# A minibinder for PuuR

The target is the HTH-type transcriptional regulator PuuR from Escherichia coli.

Target sequence: MSDEGLAPGKRLSEIRQQQGLSQRRAAELSGLTHSAISTIEQDKVSPAISTLQKLLKVYGLSLSEFFSEPEKPDEPQVVINQDDLIEMGSQGVSMKLVHNGNPNRTLAMIFETYQPGTTTGERIKHQGEEIGTVLEGEIVLTINGQDYHLVAGQSYAINTGIPHSFSNTSAGICRIISAHTPTTF

Starting binder sequence: SALFDRTMSAIDDIDIGFEKRVRASDDIPLKEKVLILARGQQLFRKRNRGLYKLEGTDDGDERRDARAAMRAARADIAALSVYAFANQ

Co-folded model of the target and the binder:
Amino acid sequence: MSDEGLAPGKRLSEIRQQQGLSQRRAAELSGLTHSAISTIEQDKVSPAISTLQKLLKVYGLSLSEFFSEPEKPDEPQVVINQDDLIEMGSQGVSMKLVHNGNPNRTLAMIFETYQPGTTTGERIKHQGEEIGTVLEGEIVLTINGQDYHLVAGQSYAINTGIPHSFSNTSAGICRIISAHTPTTF
Amino acid sequence: SALFDRTMSAIDDIDIGFEKRVRASDDIPLKEKVLILARGQQLFRKRNRGLYKLEGTDDGDERRDARAAMRAARADIAALSVYAFANQ
């Protein structure tokens, strides 16, 4: 008698492939090793619940969905939890991307946190729009050489095809939520 | 197959190289790096999904659709790379 009910490795491999992820990329995103993912997918080990949860988080599934649903190939998540946001920023400027896996989505939303003295820099000729709201602290928005000082509760709307930058010149942190279009460059 | 696995590993190296080049660029503002990297990840997954489907099915319609999606994603990846680095 085979143990068809307790061999999750094939299903995990199929879900990963339907997400377009190599084992190496899945390991990078989940904090597991490539070897661990390979071993789990071959059903050579039974992963601890916490290990399975790390991997399913990368694939956009809860434990409940994994065991109840036969497959969830390209379907985007509807609810994206704060812990599931993708950190894309660097030293001093955190940029947590709201992303649900849909490759055709034309909107992006970013939770931004600026440490004192940090800036985004400037780039010309990038077509698009950005809107945002300062949630905490203050920021200087420079558009076409002109500075605008924004404080918590204020919002902005800019044409990103015009030179612009954001700079936190204050002594405190600044938090912004922003939306961007298009993302298809 | 072992050949397919080597192919996917080589593709991963290329993708990681692109991401490292974007992150290291002094010419790309931080918010633009975020958007370029996010778009790249979406396109890499779209291309790879097509490649995995082609390896895993003999159905003619599925293969045609997967090949078309893979080729479109590859073209979009090339365009993204040009766009990311065609300044100054």

All structures and effects here are computed, by comparing modelled complexes, and none is measured.

## The loop before helix 2 and the helices that follow

In a word, the prediction for p.Asp27Arg is better. The starting binder cannot be placed reliably on the target, whereas this candidate settles with its loop residue Arg27 just grazing target Arg123. So faint a contact does not explain the gain. The candidate becomes the reference, the design on which further swaps are made.

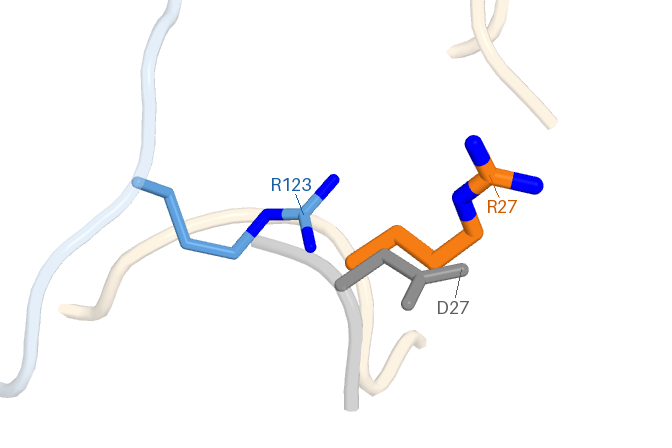
The p.Asp27Arg swap near target Arg123, with the old side chain gray, the new one orange and the target blue. Each close-up shows one of several predicted models, with close polar atoms joined by dashes; a bond that most other predictions lack is treated as absent in the text.

Introduced into this binder, p.Ile28Tyr/p.Tyr83Arg is a neutral change for predicted binding. Binder Ile28 only brushes target Arg123, while Tyr28 rests against target Phe185. Binder Arg83 gives up the tyrosine's contact with target His126 but stays on Phe185 and hydrogen-bonds to its backbone. Binder Leu35 and Arg39 leave Phe185, so gains and losses may cancel. The reference stays.

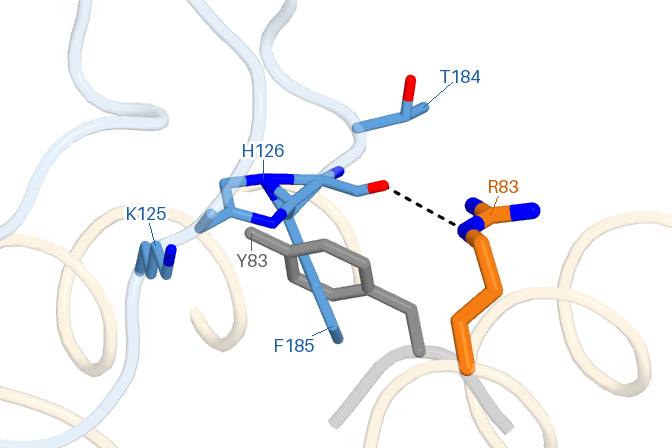
The p.Tyr83Arg swap with target Lys125, His126, Thr184 and Phe185.

The p.Asn48Ser/p.Tyr52Pro/p.Leu80Asp combination greatly reduces predicted affinity, and is dropped. In the reference, binder Asn48 hydrogen-bonds to the backbone of target Gly20, binder Tyr52 to target Arg16 and the Leu21 backbone, and binder Leu80 lies against target Phe185. The candidate has no dependable placement. Proline may disrupt helix 2, and aspartate is a poor partner for a phenyl ring, but no swap is tested alone.

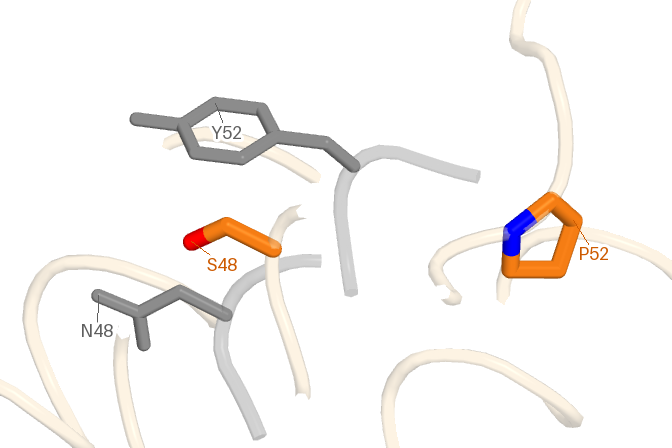
The p.Tyr52Pro and p.Asn48Ser swaps, with the old binder overlaid on the new pose and no target residue near enough to draw.

Of the reference and the p.Pro29Ser/p.Gln41Met candidate, the better predicted binder is neither. Binder Ser29 keeps the proline's contact with target Arg123 and adds Thr120. Position 41 moves from skimming target Arg25 to nonpolar packing against target Phe67 and Met88. The binder also shifts, losing helix 1 contacts with target Ser22 and Arg24, which may offset any benefit. Neither swap is kept.

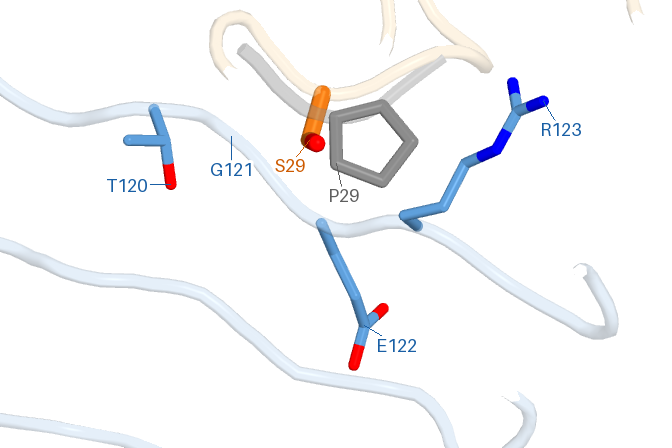
The p.Pro29Ser swap beside target Thr120 through Arg123, with the old binder overlaid on the new pose.

## Helix 2 and the acidic face of helix 1

Swap in p.Leu37Ile/p.Ala38Asp/p.Arg47Leu and the design ends up a far stronger predicted binder. Binder Ala38 scarcely reaches target Met88 and Leu97, whereas Asp38 sits against Leu97 and forms a salt bridge with target Arg105. Position 37 stays on target Met88, and position 47 has no lasting contact before or after. Binder Asp15 also gains a salt bridge to target Arg25. The new charge pairs may help, though no single swap can take the credit. All three enter the reference.

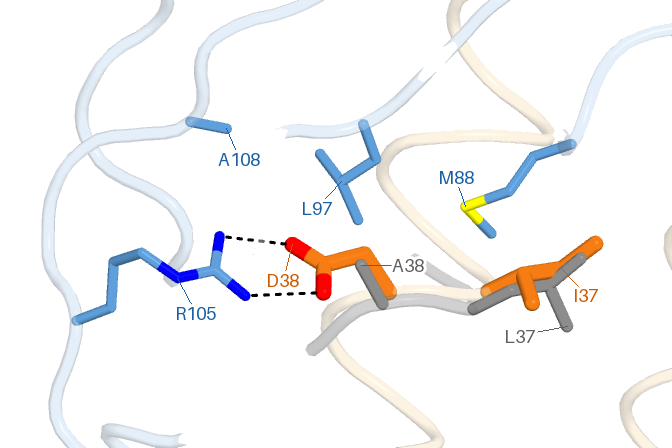
The p.Ala38Asp and p.Leu37Ile swaps with target Met88, Leu97, Arg105 and Ala108.

Summed up in a word, the forecast for p.Asp38Leu/p.Tyr52Phe is worse. Binder Leu38 touches target Leu97 and Ala108 but cannot pair with Arg105. Binder Phe52 still lies against target Gln17, Gly20 and Leu21, yet without the hydroxyl it loses the hydrogen bonds to Arg16 and the Leu21 backbone. Either polar loss could matter, and the reference stands.

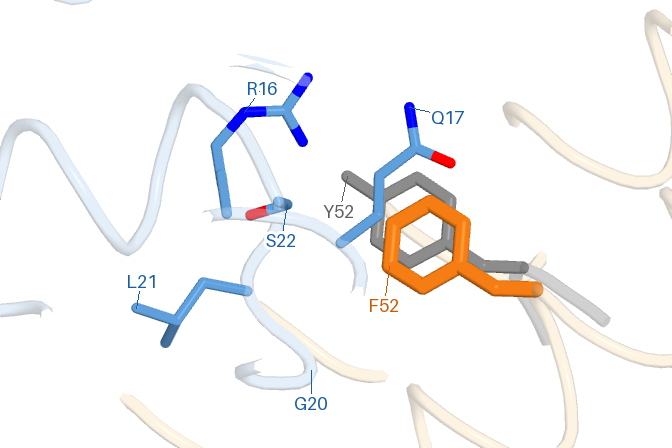
The p.Tyr52Phe swap with target Arg16, Gln17, Gly20 and Leu21.

Introduced into the reference, p.Asp12Gly/p.Asp13Tyr/p.Arg49Phe is a large setback for predicted binding. Binder Asp12 hydrogen-bonds to target Ser22, and binder Asp13 pairs with target Arg24; their replacements do neither. The binder shifts, and position 49 trades target Gln18 and Pro103 for Glu69 and Pro70. The acids of helix 1 may hold the binder against this basic patch. The swaps are discarded.

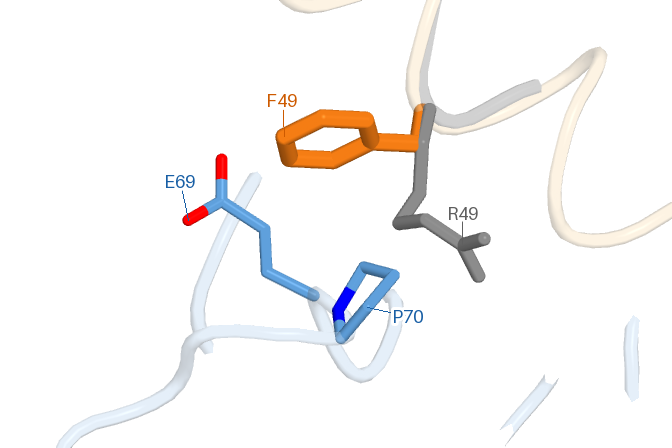
The p.Arg49Phe swap near target Glu69 and Pro70, with the old binder overlaid on the new pose.

The p.Asp12Tyr/p.Leu30Gln/p.Arg45Ile combination reduces modelled affinity. Binder Tyr12 loses the bond to target Ser22. Binder Leu30 nestles against target Gly89, Val93 and Met95, with a backbone hydrogen bond to Thr120; polar Gln30 stays by Met95 and Thr120 but bonds to Ser90 instead. Binder Ile45 cannot make the arginine's hydrogen bonds to target Gln19 and the Val58 backbone. With the pose also shifting, the cause is uncertain. The reference is unchanged.

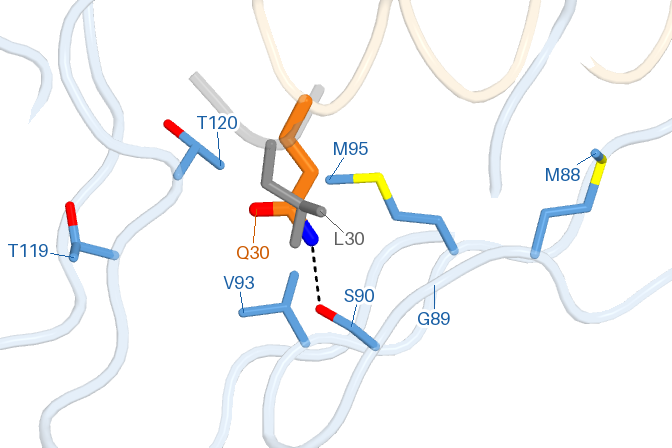
The p.Leu30Gln swap with target Gly89, Ser90, Val93, Met95 and Thr120.

Between the reference and the p.Asp13Gln/p.Leu35His/p.Asp38Val candidate, the better predicted binder is the reference, by far, and it is retained. The swaps remove the binder acids that pair with target Arg24 and Arg105, and put a polar ring where binder Leu35 meets target His180 and Phe185. No trustworthy pose remains to show which loss matters most.

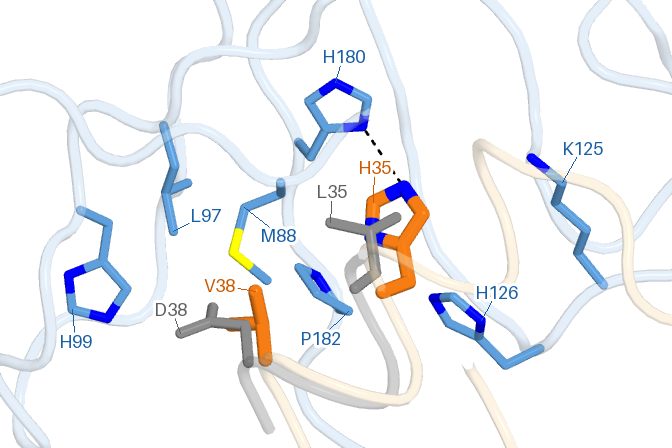
The p.Leu35His and p.Asp38Val swaps with target Met88, Leu97, His126 and His180.

## Along helices 2 and 3

Swap in p.Glu32Gln/p.Tyr52Phe and the design probably ends up a weaker predicted binder. Binder position 32 is marginal to the interface with either side chain, while Phe52 again lacks the hydrogen bonds to target Arg16 and Leu21. This tentatively points to the hydroxyl. The candidate is set aside.

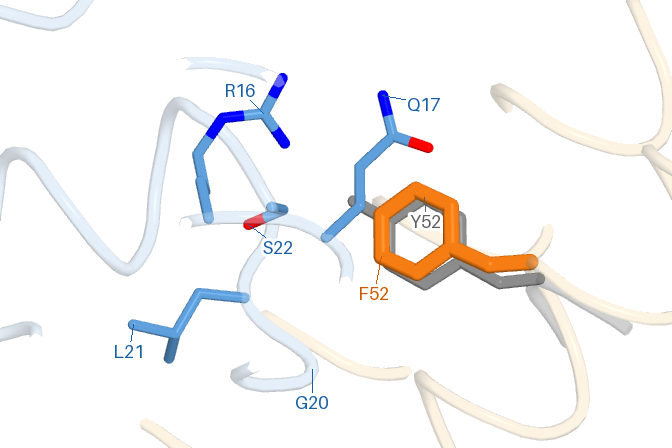
The p.Tyr52Phe swap beside target Arg16, Gln17 and Gly20 through Ser22.

In one word, the computed verdict on p.Arg74Ala/p.Ala75Arg is better. Neither helix 3 position holds a steady contact with the target, before or after. Elsewhere, binder Arg39 gains a hydrogen bond to the backbone of target Pro103, while some packing on target His180 and Ile110 is lost. The contacts leave the gain largely unexplained, and the effect may be indirect. This candidate becomes the reference.

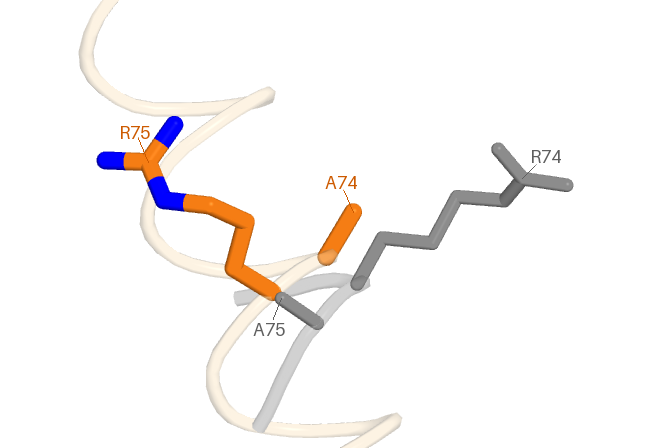
The p.Arg74Ala and p.Ala75Arg swaps, with no target residue near enough to draw.

Introduced into this binder, p.Asp38Ser/p.Arg39Leu/p.Arg49Tyr is a severe setback for predicted binding. Binder Asp38 has no salt bridge in the present reference, and serine preserves its contact with target Leu97. Position 49 likewise stays on target Gln18. Binder Leu39 keeps target Phe185 but loses Thr184 and the Pro103 backbone bond, making it a plausible, unproven cause. None of the swaps is kept.

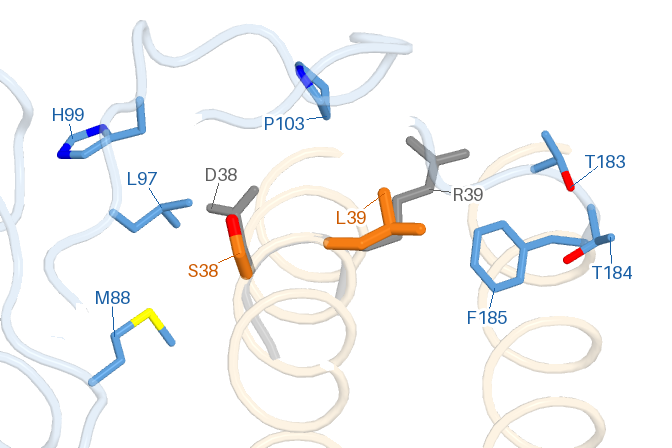
The p.Arg39Leu and p.Asp38Ser swaps with target Leu97, Pro103, Thr184 and Phe185.

The p.Tyr52Leu swap sharply reduces predicted affinity, and is not carried forward. Binder Leu52 retains only target Gln17, losing the hydrogen bonds to Arg16 and Leu21 along with the packing against Gly20 and Leu21. This lone swap isolates position 52, and suggests that hydrophobicity cannot replace a flat ring tipped with a hydroxyl.

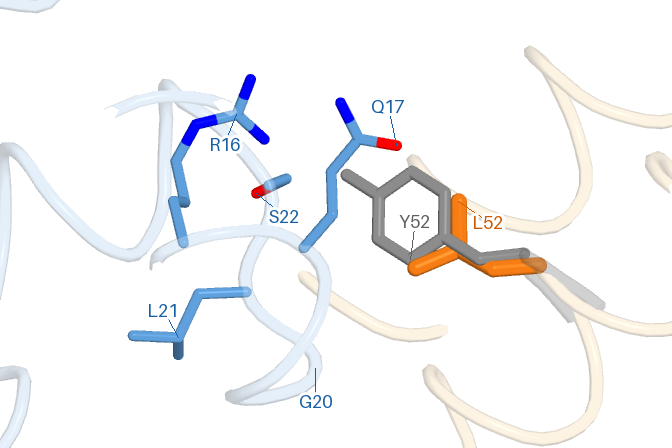
The p.Tyr52Leu swap with target Arg16, Gln17, Gly20 and Leu21.

Of the reference and the p.Asp38Leu/p.Asn48Arg/p.Tyr52Phe candidate, the better predicted binder is the reference. Binder Arg48 keeps the asparagine's bond to the target Gly20 backbone but brings a positive charge close to target Arg25. Binder Phe52 once more forfeits the hydroxyl's bonds, while Leu38 adds contact with target Ala108. Repulsion and lost hydrogen bonds may outweigh the extra packing, and the reference stays.

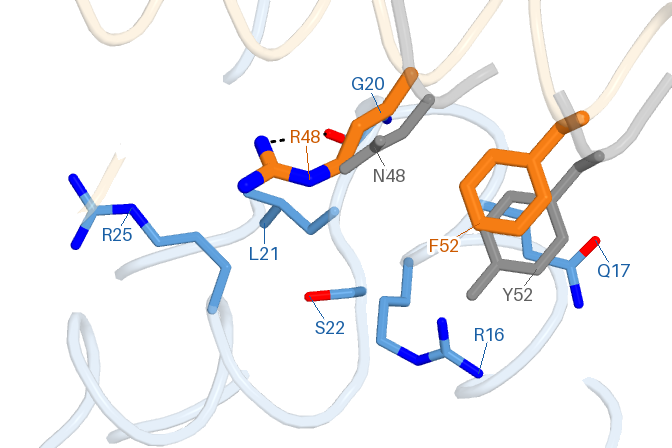
The p.Tyr52Phe and p.Asn48Arg swaps with target Arg16, Gly20, Leu21 and Arg25.

## The whole interface

The best design carries p.Asp27Arg/p.Leu37Ile/p.Ala38Asp/p.Arg47Leu/p.Arg74Ala/p.Ala75Arg. It is predicted to bind far better than the start, with moderate confidence in its interface.

Final binder sequence: SALFDRTMSAIDDIDIGFEKRVRASDRIPLKEKVLIIDRGQQLFRKLNRGLYKLEGTDDGDERRDARAAMRAAARDIAALSVYAFANQ

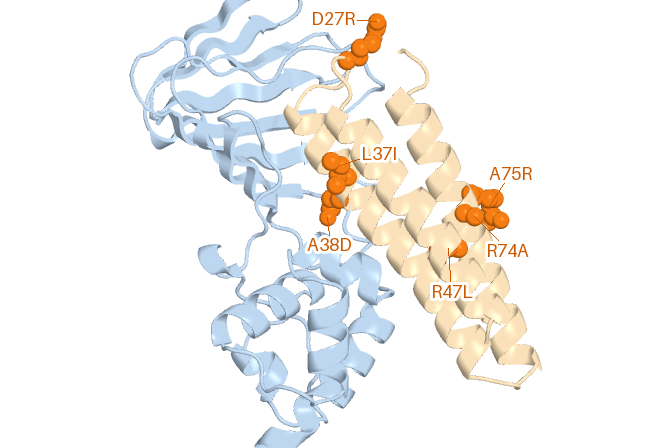
The final complex, with the target pale blue, the binder pale orange and side chains that differ from the start as orange spheres.

The predictions favor an acidic face on binder helix 1, where Asp12, Asp13, Asp15 and Glu19 meet target Ser22, Arg24 and Arg25. Nearby, they favor hydrogen-bonding side chains on binder helix 2: Arg45, Asn48 and, on the clearest evidence, Tyr52, all facing target Arg16 through Leu21.

At the other end of that helix, the model places nonpolar binder Leu30, Val34 and Ile37 on the target surface around Met88 and Met95, and pairs binder Lys31 with target Glu112 and Glu130. Binder Leu35, Ile36, Leu80 and Tyr83 surround target Phe185. Binder Asp38 and Arg39 appear worth keeping, though they change only alongside other swaps. Binder Arg27 and the Ala74 and Arg75 pair are favored despite little or no contact.

The predictions disfavor leucine at binder position 52. Less certainly, because the swaps come in groups, they disfavor removing the Tyr52 hydroxyl, stripping acids from helix 1, making Leu30, Leu35 or Leu80 polar, putting proline in helix 2, and adding positive charge beside target Arg25.